Side-chain changes in a minibinder for the exodeoxyribonuclease 7 small subunit

A phenylalanine stands out among the leucines and valines on the helical surface of the target, the exodeoxyribonuclease 7 small subunit from Leuconostoc. A 79-residue minibinder lays two helices along this surface, and both reach the aromatic ring. All structures here are predictions, and computation, not measurement, decides whether a change strengthens binding, weakens it or leaves it alone.

Target sequence: MSETKTFEDKLQQLEGIVSELEKGDRPLETALADFQTGVGLVKELQGTLKHAEETLAKVMSDDDKLTDLELTND

Starting binder: SEEERERERRLEKVAEIKEEEEKNLEELEKEFEEIMADGSQSNRKRGKRRLKRKLKGMIERFKGVKKELIEIAEEYANL

The two are predicted to dock like this:
């Protein structure tokens, strides 16, 4: 529960990976391992944003239904 | 109602960016596989530079999407 890295922590880790890749003199194996870690972080971040967007869309849609009900006044 | 339509348009734009990022991830994975298959050190360095640039771009877009979602949610919650 509270053990999951936050969105900001994952972003910082991903930024760190990009910074290490910029150094350019790292062994290929190390750079590729860092990249694999980065791909995993991208997938996690995409999933978090997708869930947040879908949740917000549902909530706003339900509010629209309530607003439509008010406009039809029974 | 025009305010509700504007919030919906902003959310739809976020969804479009999310779909584009999914395509970018697929392309990124394909480029990674190409680099894995390449034995040339110069091609590997060139490939690493491309991967880095794409990762950096994805980071900036994640920051933008997160900010927009928070703003939309806060505006909705304050209604």
């Amino acid at each position: 529960m509270s053990e999951t890295k936050t969105f900001e922590d994952k972003l910082q880790q991903l930024e760190g990976i990009v910074s290490e890749l910029e150094k350019g003199d790292r062994p290929l194996e190390t750079a590729l391992a860092d990249f694999q870690t980065g791909v995993g972080l991208v997938k996690e971040l995409q999933g978090t944003l997708k869930h947040a967007e879908e949740t917000l869309a549902k909530v706003m849609s339900d509010d629209d239904k309530l607003t439509d009900l008010e406009l039809t006044n029974d | 109602s025009e305010e509700e339509r504007e919030r919906e348009r902003r959310l739809e734009k976020v969804a479009e960016i999310k779909e584009e990022e999914e395509k970018n991830l697929e392309e990124l994975e394909k480029e990674f596989e190409e680099i894995m298959a390449d034995g040339s050190q110069s091609n590997r360095k060139r490939g690493k530079r491309r991967l880095k640039r794409k990762l950096k771009g994805m980071i900036e877009r994640f920051k933008g999407v997160k900010k927009e979602l928070i703003e939309i949610a806060e505006e909705y919650a304050n209604l």

The phenylalanine is target F35. Binder helix 1 runs along the target from M60 to L32, while helix 2 returns alongside it and also meets the target stretch from F7 to E22. Each step alters the parent, meaning the best design so far, and is compared with it.

Step 1. K52H, in binder helix 2, performs on a par with the parent in silico. The lysine lies against target V18, L21 and E22, and histidine keeps L21 and E22 while letting go of V18. The contact with V18 seems to matter little here, or the ring makes up for it. The parent keeps K52.

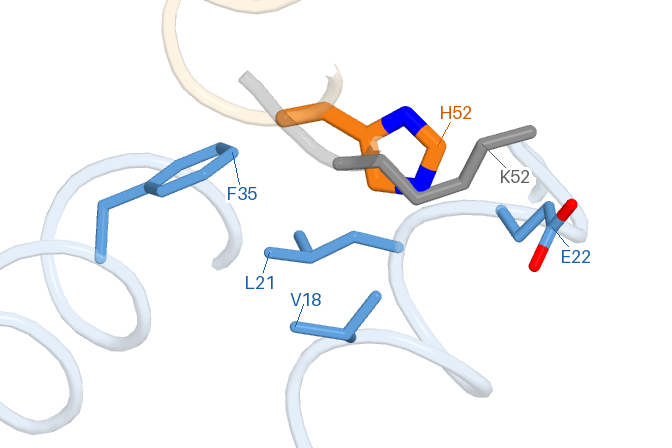
K52H near target V18, L21, E22 and F35, with the old side chain in gray, the new one in orange and target residues in blue. Only one of the repeated predictions is pictured each time, with dashes for its possible hydrogen bonds; the text goes by what most predictions agree on, which may be fewer bonds.

Step 2. With E21A in helix 1, the modelled interface deteriorates. Binder E21 hydrogen bonds to target Q46 through its backbone, and the alanine variant cannot be placed reliably on the target. Alanine has the same backbone groups, so that bond alone does not explain the loss. E21 stays.

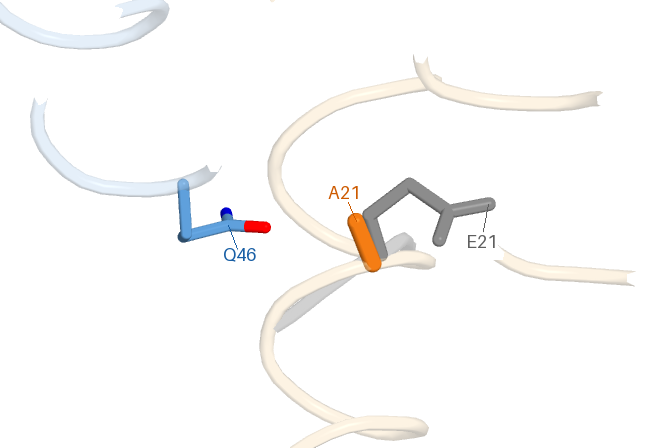
E21A beside target Q46.

Step 3. L55Y and I59H, made together in helix 2, underperform in silico. In the parent, L55 rests on target V18 and F35, and I59 on target L11, L14, E15 and V18. The variant has no dependable docked structure. Rings bearing polar groups may fit poorly on this largely nonpolar patch, but neither change can be blamed alone. Both are dropped.

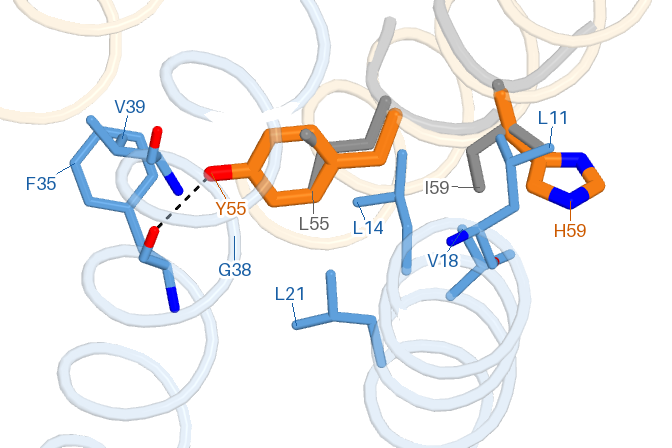
L55Y and I59H among target L11, L14, V18, L21 and F35.

Step 4. F62A, in helix 2, improves the modelled interface. The binder's phenylalanine contacts target L11, V42, L45, Q46 and L49, whereas alanine only grazes F7 and L49. Binder K66 gains target L49, and binder I59 loses target E15. One reading is that the large ring crowds the site and its removal lets the helices settle, so a side chain with many neighbours need not be helping. A62 is carried forward.

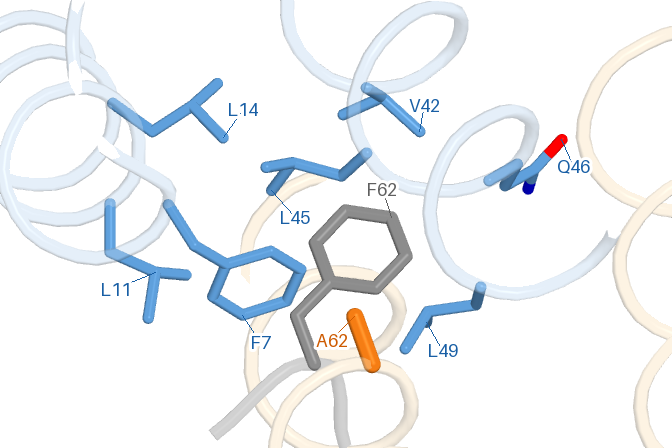
F62A surrounded by target F7, L11, V42, L45, Q46 and L49.

Step 5. The helix 2 change L51I underperforms the new parent in silico. Both isomers touch target F35, but with isoleucine present, binder L55 loses its own contact with that ring. New contacts from binder L25 to target V39 and from binder I59 to target E15 do not compensate. Branching closer to the backbone may disturb the packing around F35. L51 is retained.

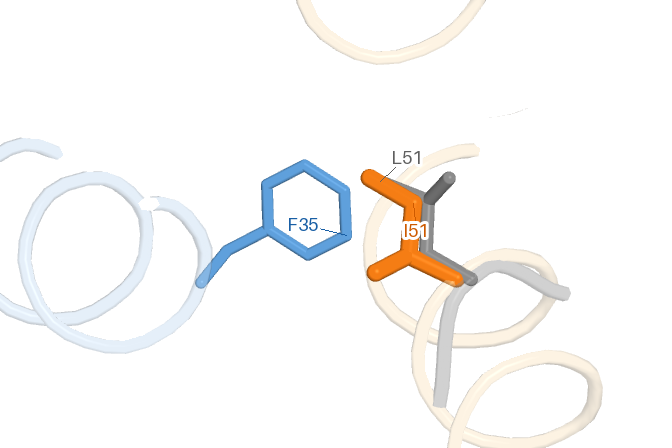
L51I next to target F35.

Step 6. The modelled interface deteriorates with K63N in helix 2. Lysine leans on target L11 and forms a salt bridge with target E15. Asparagine still reaches L11, but it is shorter and uncharged, and the missing ion pair is the likely cost. The parent keeps K63.

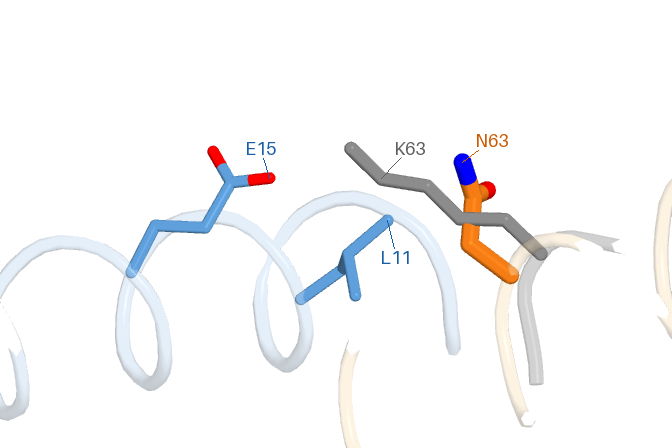
K63N with target L11 and E15.

Step 7. K66W, further along helix 2, underperforms in silico. The lysine lies against target F7 and L49. Tryptophan keeps those neighbours and adds target E3, T4 and T48, so wider contact brings no benefit. A flexible, positive side chain may suit this spot better, since target E8 is nearby and pairs with K66 in the starting model. The change is set aside.

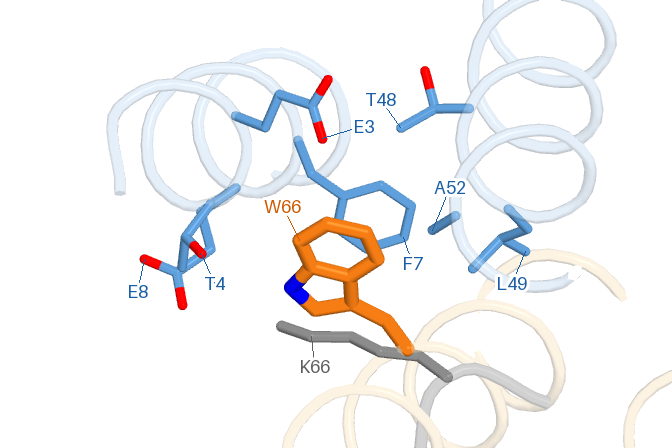
K66W among target E3, T4, F7, E8, T48 and L49.

Step 8. With K66Y at the same position, the modelled interface deteriorates sharply. Tyrosine preserves the lysine's contacts with target F7 and L49 and also touches target E8. Like tryptophan, it puts a rigid, neutral ring near an acidic residue, which may account for both losses, though the contacts do not show why this one is larger. K66 stays.

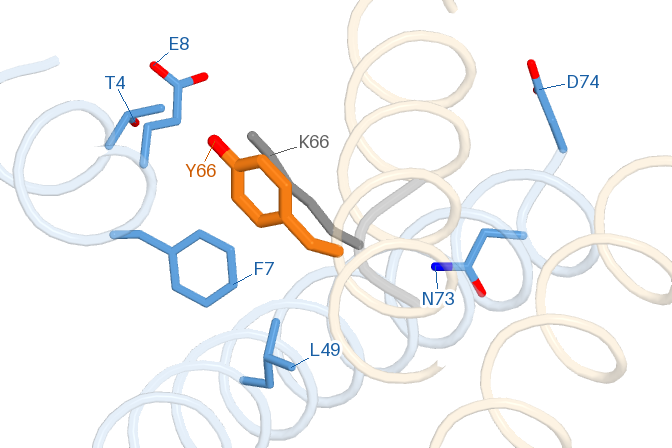
K66Y near target T4, F7, E8 and L49.

Step 9. E21F, in helix 1, underperforms by a wide margin in silico. The parent has its backbone hydrogen bond to target Q46, while the variant yields no trustworthy binding geometry. Both a small and a large nonpolar replacement fall short, suggesting that the glutamate's charge or polarity matters in a way the contacts do not reveal. E21 remains.

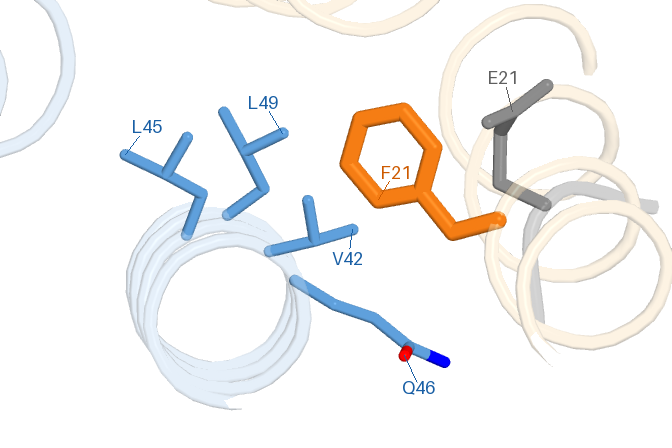
E21F facing target V42, L45, Q46 and L49.

Step 10. When L25F in helix 1 is combined with K66T in helix 2, the modelled interface deteriorates severely. In the parent, L25 sits against target K43 and Q46, and K66 against target F7 and L49. The variant's placement is too uncertain to assign new contacts. Extra bulk at 25, lost reach and charge at 66, or both could be responsible. Neither change is kept.

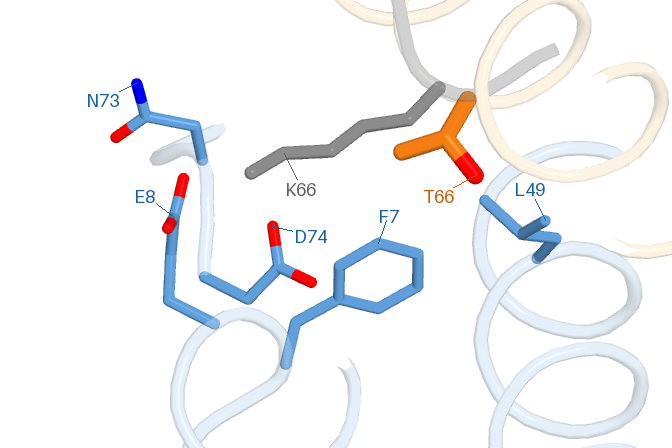
K66T near target F7, E8 and L49, with the variant laid onto the parent's pose.

Step 11. I72A and A73L, near the end of helix 2, together underperform heavily in silico. Both original residues touch target L56, and no reliable complex emerges once they are replaced. The pair shifts bulk from one position to the next, which could leave a hollow at 72 and crowd 73, but this step cannot separate the effects. The parent is unchanged.

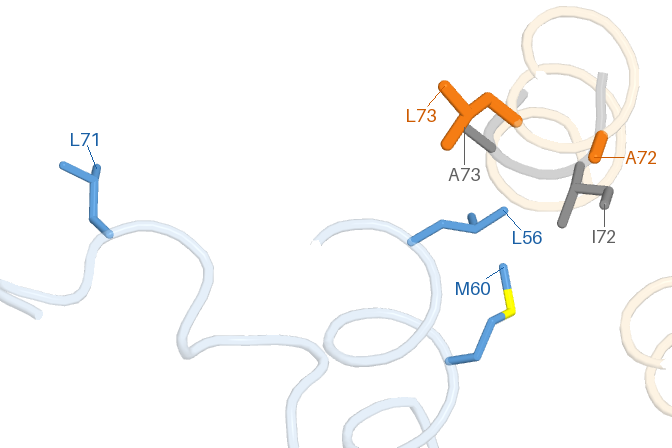
I72A and A73L with target L56, M60 and L71.

Step 12. Y76V, toward the binder's C terminus, leaves the modelled interface about level. Tyrosine covers target V59 and M60 and hydrogen bonds to the backbone of V59. Valine holds only M60, which binder E8 now also touches. The ring and its hydrogen bond appear dispensable, but with no gain the parent keeps Y76.

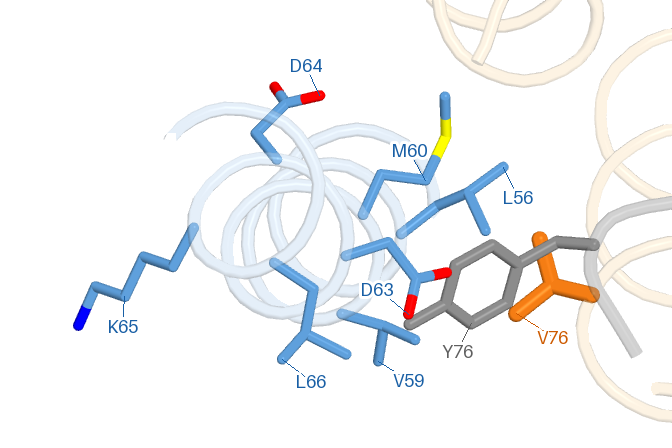
Y76V near target L56, V59, M60 and D63.

Step 13. A73L on its own underperforms the parent greatly in silico. Alanine sits against target L56, and leucine keeps that contact while extending to target L69. This change is therefore damaging even with binder I72 intact. The likely reason is that helix 2 approaches the target too closely here to accommodate leucine comfortably. A73 stays.

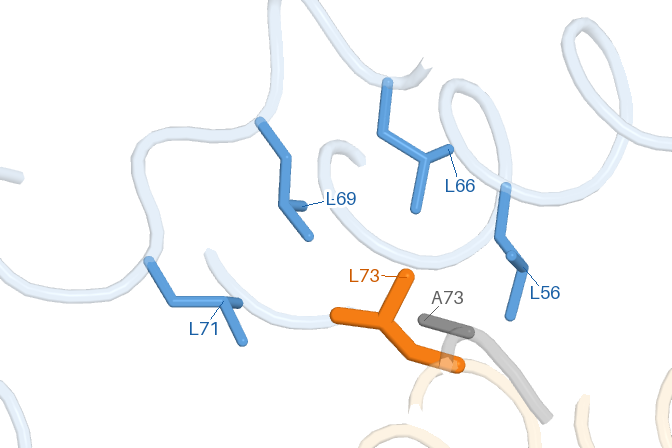
A73L beside target L56, L66, L69 and L71.

Step 14. The modelled interface deteriorates steeply with L11G in binder helix 1. The leucine nestles against target E53, L56 and A57, and the glycine variant has no well-defined position on the target. Glycine removes the packing side chain and also favors helices poorly, so both the contact and the helix may suffer. The binder keeps L11.

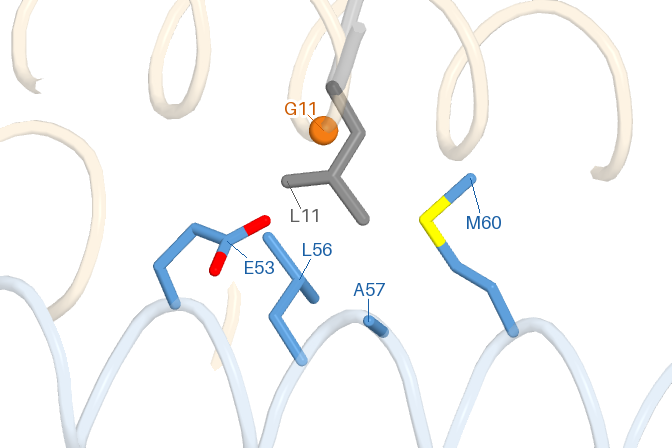
L11G opposite target E53, L56, A57 and M60.

Step 15. L55V, in the middle of helix 2, strongly underperforms in silico. Leucine meets target V18, F35 and G38. Valine keeps V18 and F35 but trades G38 for L14, and binder K52 slips off target L21. The shorter, beta-branched side chain probably fills this space less well. If so, shape matters here as well as hydrophobicity. L55 is retained.

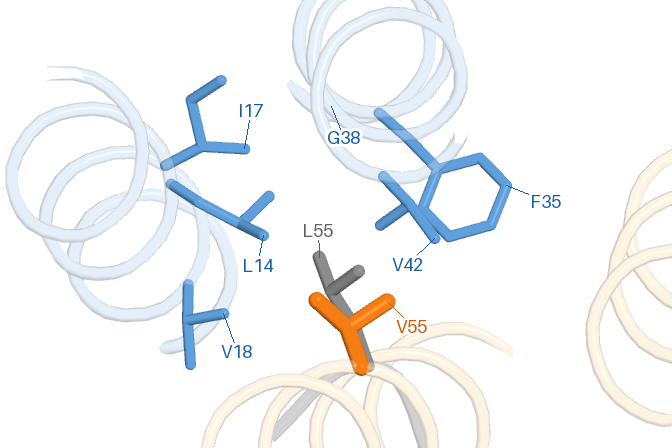
L55V among target L14, V18, F35 and G38.

Step 16. K18L, in helix 1, outperforms the parent in silico. Lysine touches only target K50, whereas leucine spans L49, K50 and E53. Binder V14 also gains target E53, and binder L69 gains target L49. The change plausibly helps by removing a positive charge beside K50 and offering a nonpolar surface to L49 and the carbon chains of its charged neighbours. L18 joins A62 in the parent.

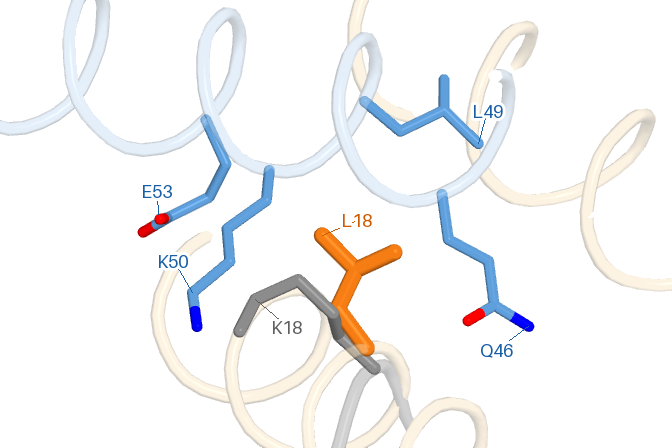
K18L against target Q46, L49, K50 and E53.

Step 17. With K48L and K52L, a turn apart in helix 2, the modelled interface improves. K48 only brushes target A31, but L48 settles onto A31, L32 and F35. L52 keeps the lysine's contacts with target L21 and E22 and adds V18 and F35. Binder Q41 and K45 both gain target L28, while binder L55 exchanges target V18 for V39. Fuller nonpolar cover around F35 is the probable benefit, though neither leucine is tested alone. Both are carried forward.

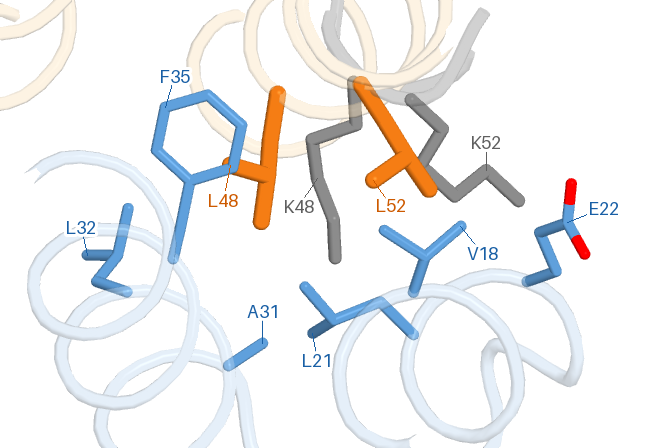
K48L and K52L with target V18, L21, E22, A31, L32 and F35.

Step 18. E4K, at the start of helix 1, roughly matches the parent in silico. The glutamate lies close to the like charge of target D64, and lysine makes only glancing contact with it. Removing the apparent repulsion brings no clear benefit, perhaps because water screens charges at this edge of the interface. E4 stays.

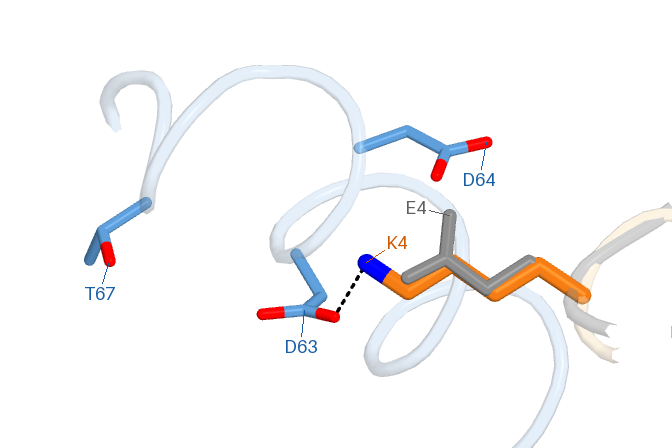
E4K near target D63, D64 and T67.

Step 19. The modelled interface holds about steady with Y76I in helix 2. In this parent, tyrosine contacts target V59, M60 and D63 and hydrogen bonds to D63. Isoleucine keeps only M60, while binder E8 gains target M60 and binder L69 gains target L56. As with valine, a smaller nonpolar group on M60 seems sufficient. The parent retains Y76.

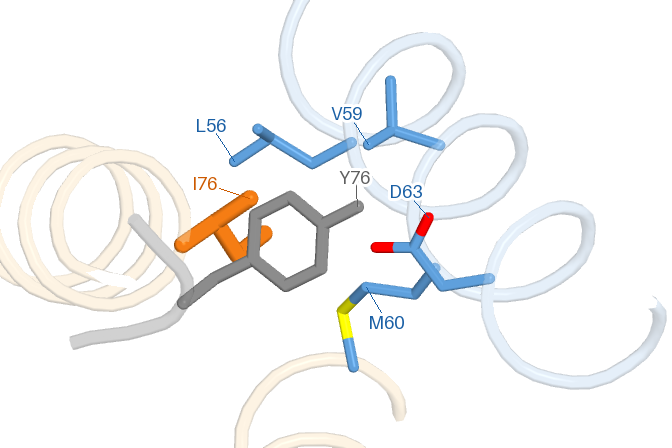
Y76I beside target L56, V59, M60 and D63.

The best design overall is the one from step 17. It carries K18L, K48L, K52L and F62A, and it far outperforms the starting binder in silico.

Final binder: SEEERERERRLEKVAEILEEEEKNLEELEKEFEEIMADGSQSNRKRGLRRLLRKLKGMIERAKGVKKELIEIAEEYANL

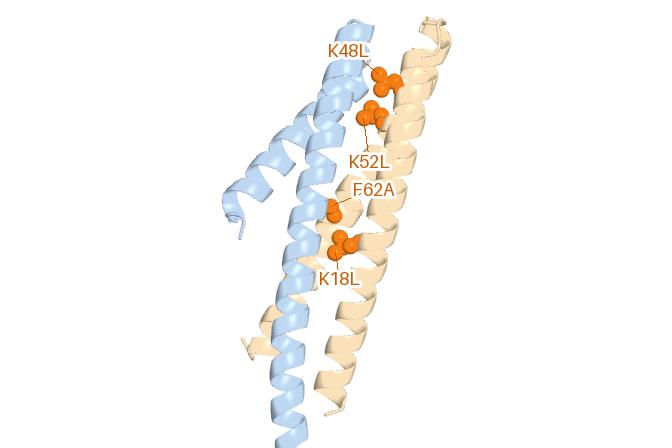
The whole final complex, with the target in pale blue, the binder in pale orange and the side chains that differ from the start as orange spheres.

The predictions favor a binder that surrounds target F35 with leucines at positions 48, 51, 52 and 55, with 48 and 52 supported as a pair. Beta-branched substitutes do poorly there, namely isoleucine at 51 and especially valine at 55. Toward the other end of the site, the models favor leucine at binder 18 against target L49 and E53, and leucine at binder 11 against target L56 and its neighbours. Binder positions 62 and 73 fare better with alanine than with the larger residues compared, even though those touch more of the target.

Among polar residues, predicted binding is best with binder K63 and K66, which pair with target E15 and E8 in the final model, and with binder E21 beside target Q46. The changes to avoid are aromatic rings at 66, asparagine at 63, nonpolar residues at 21 and glycine at 11. Binder L25, I59 and I72 are changed only within pairs that underperform, so keeping them is prudent although their separate roles are unresolved. The models are more tolerant at the binder's ends, where position 4 accepts either charge and position 76 does about equally well with tyrosine, valine or isoleucine on target M60.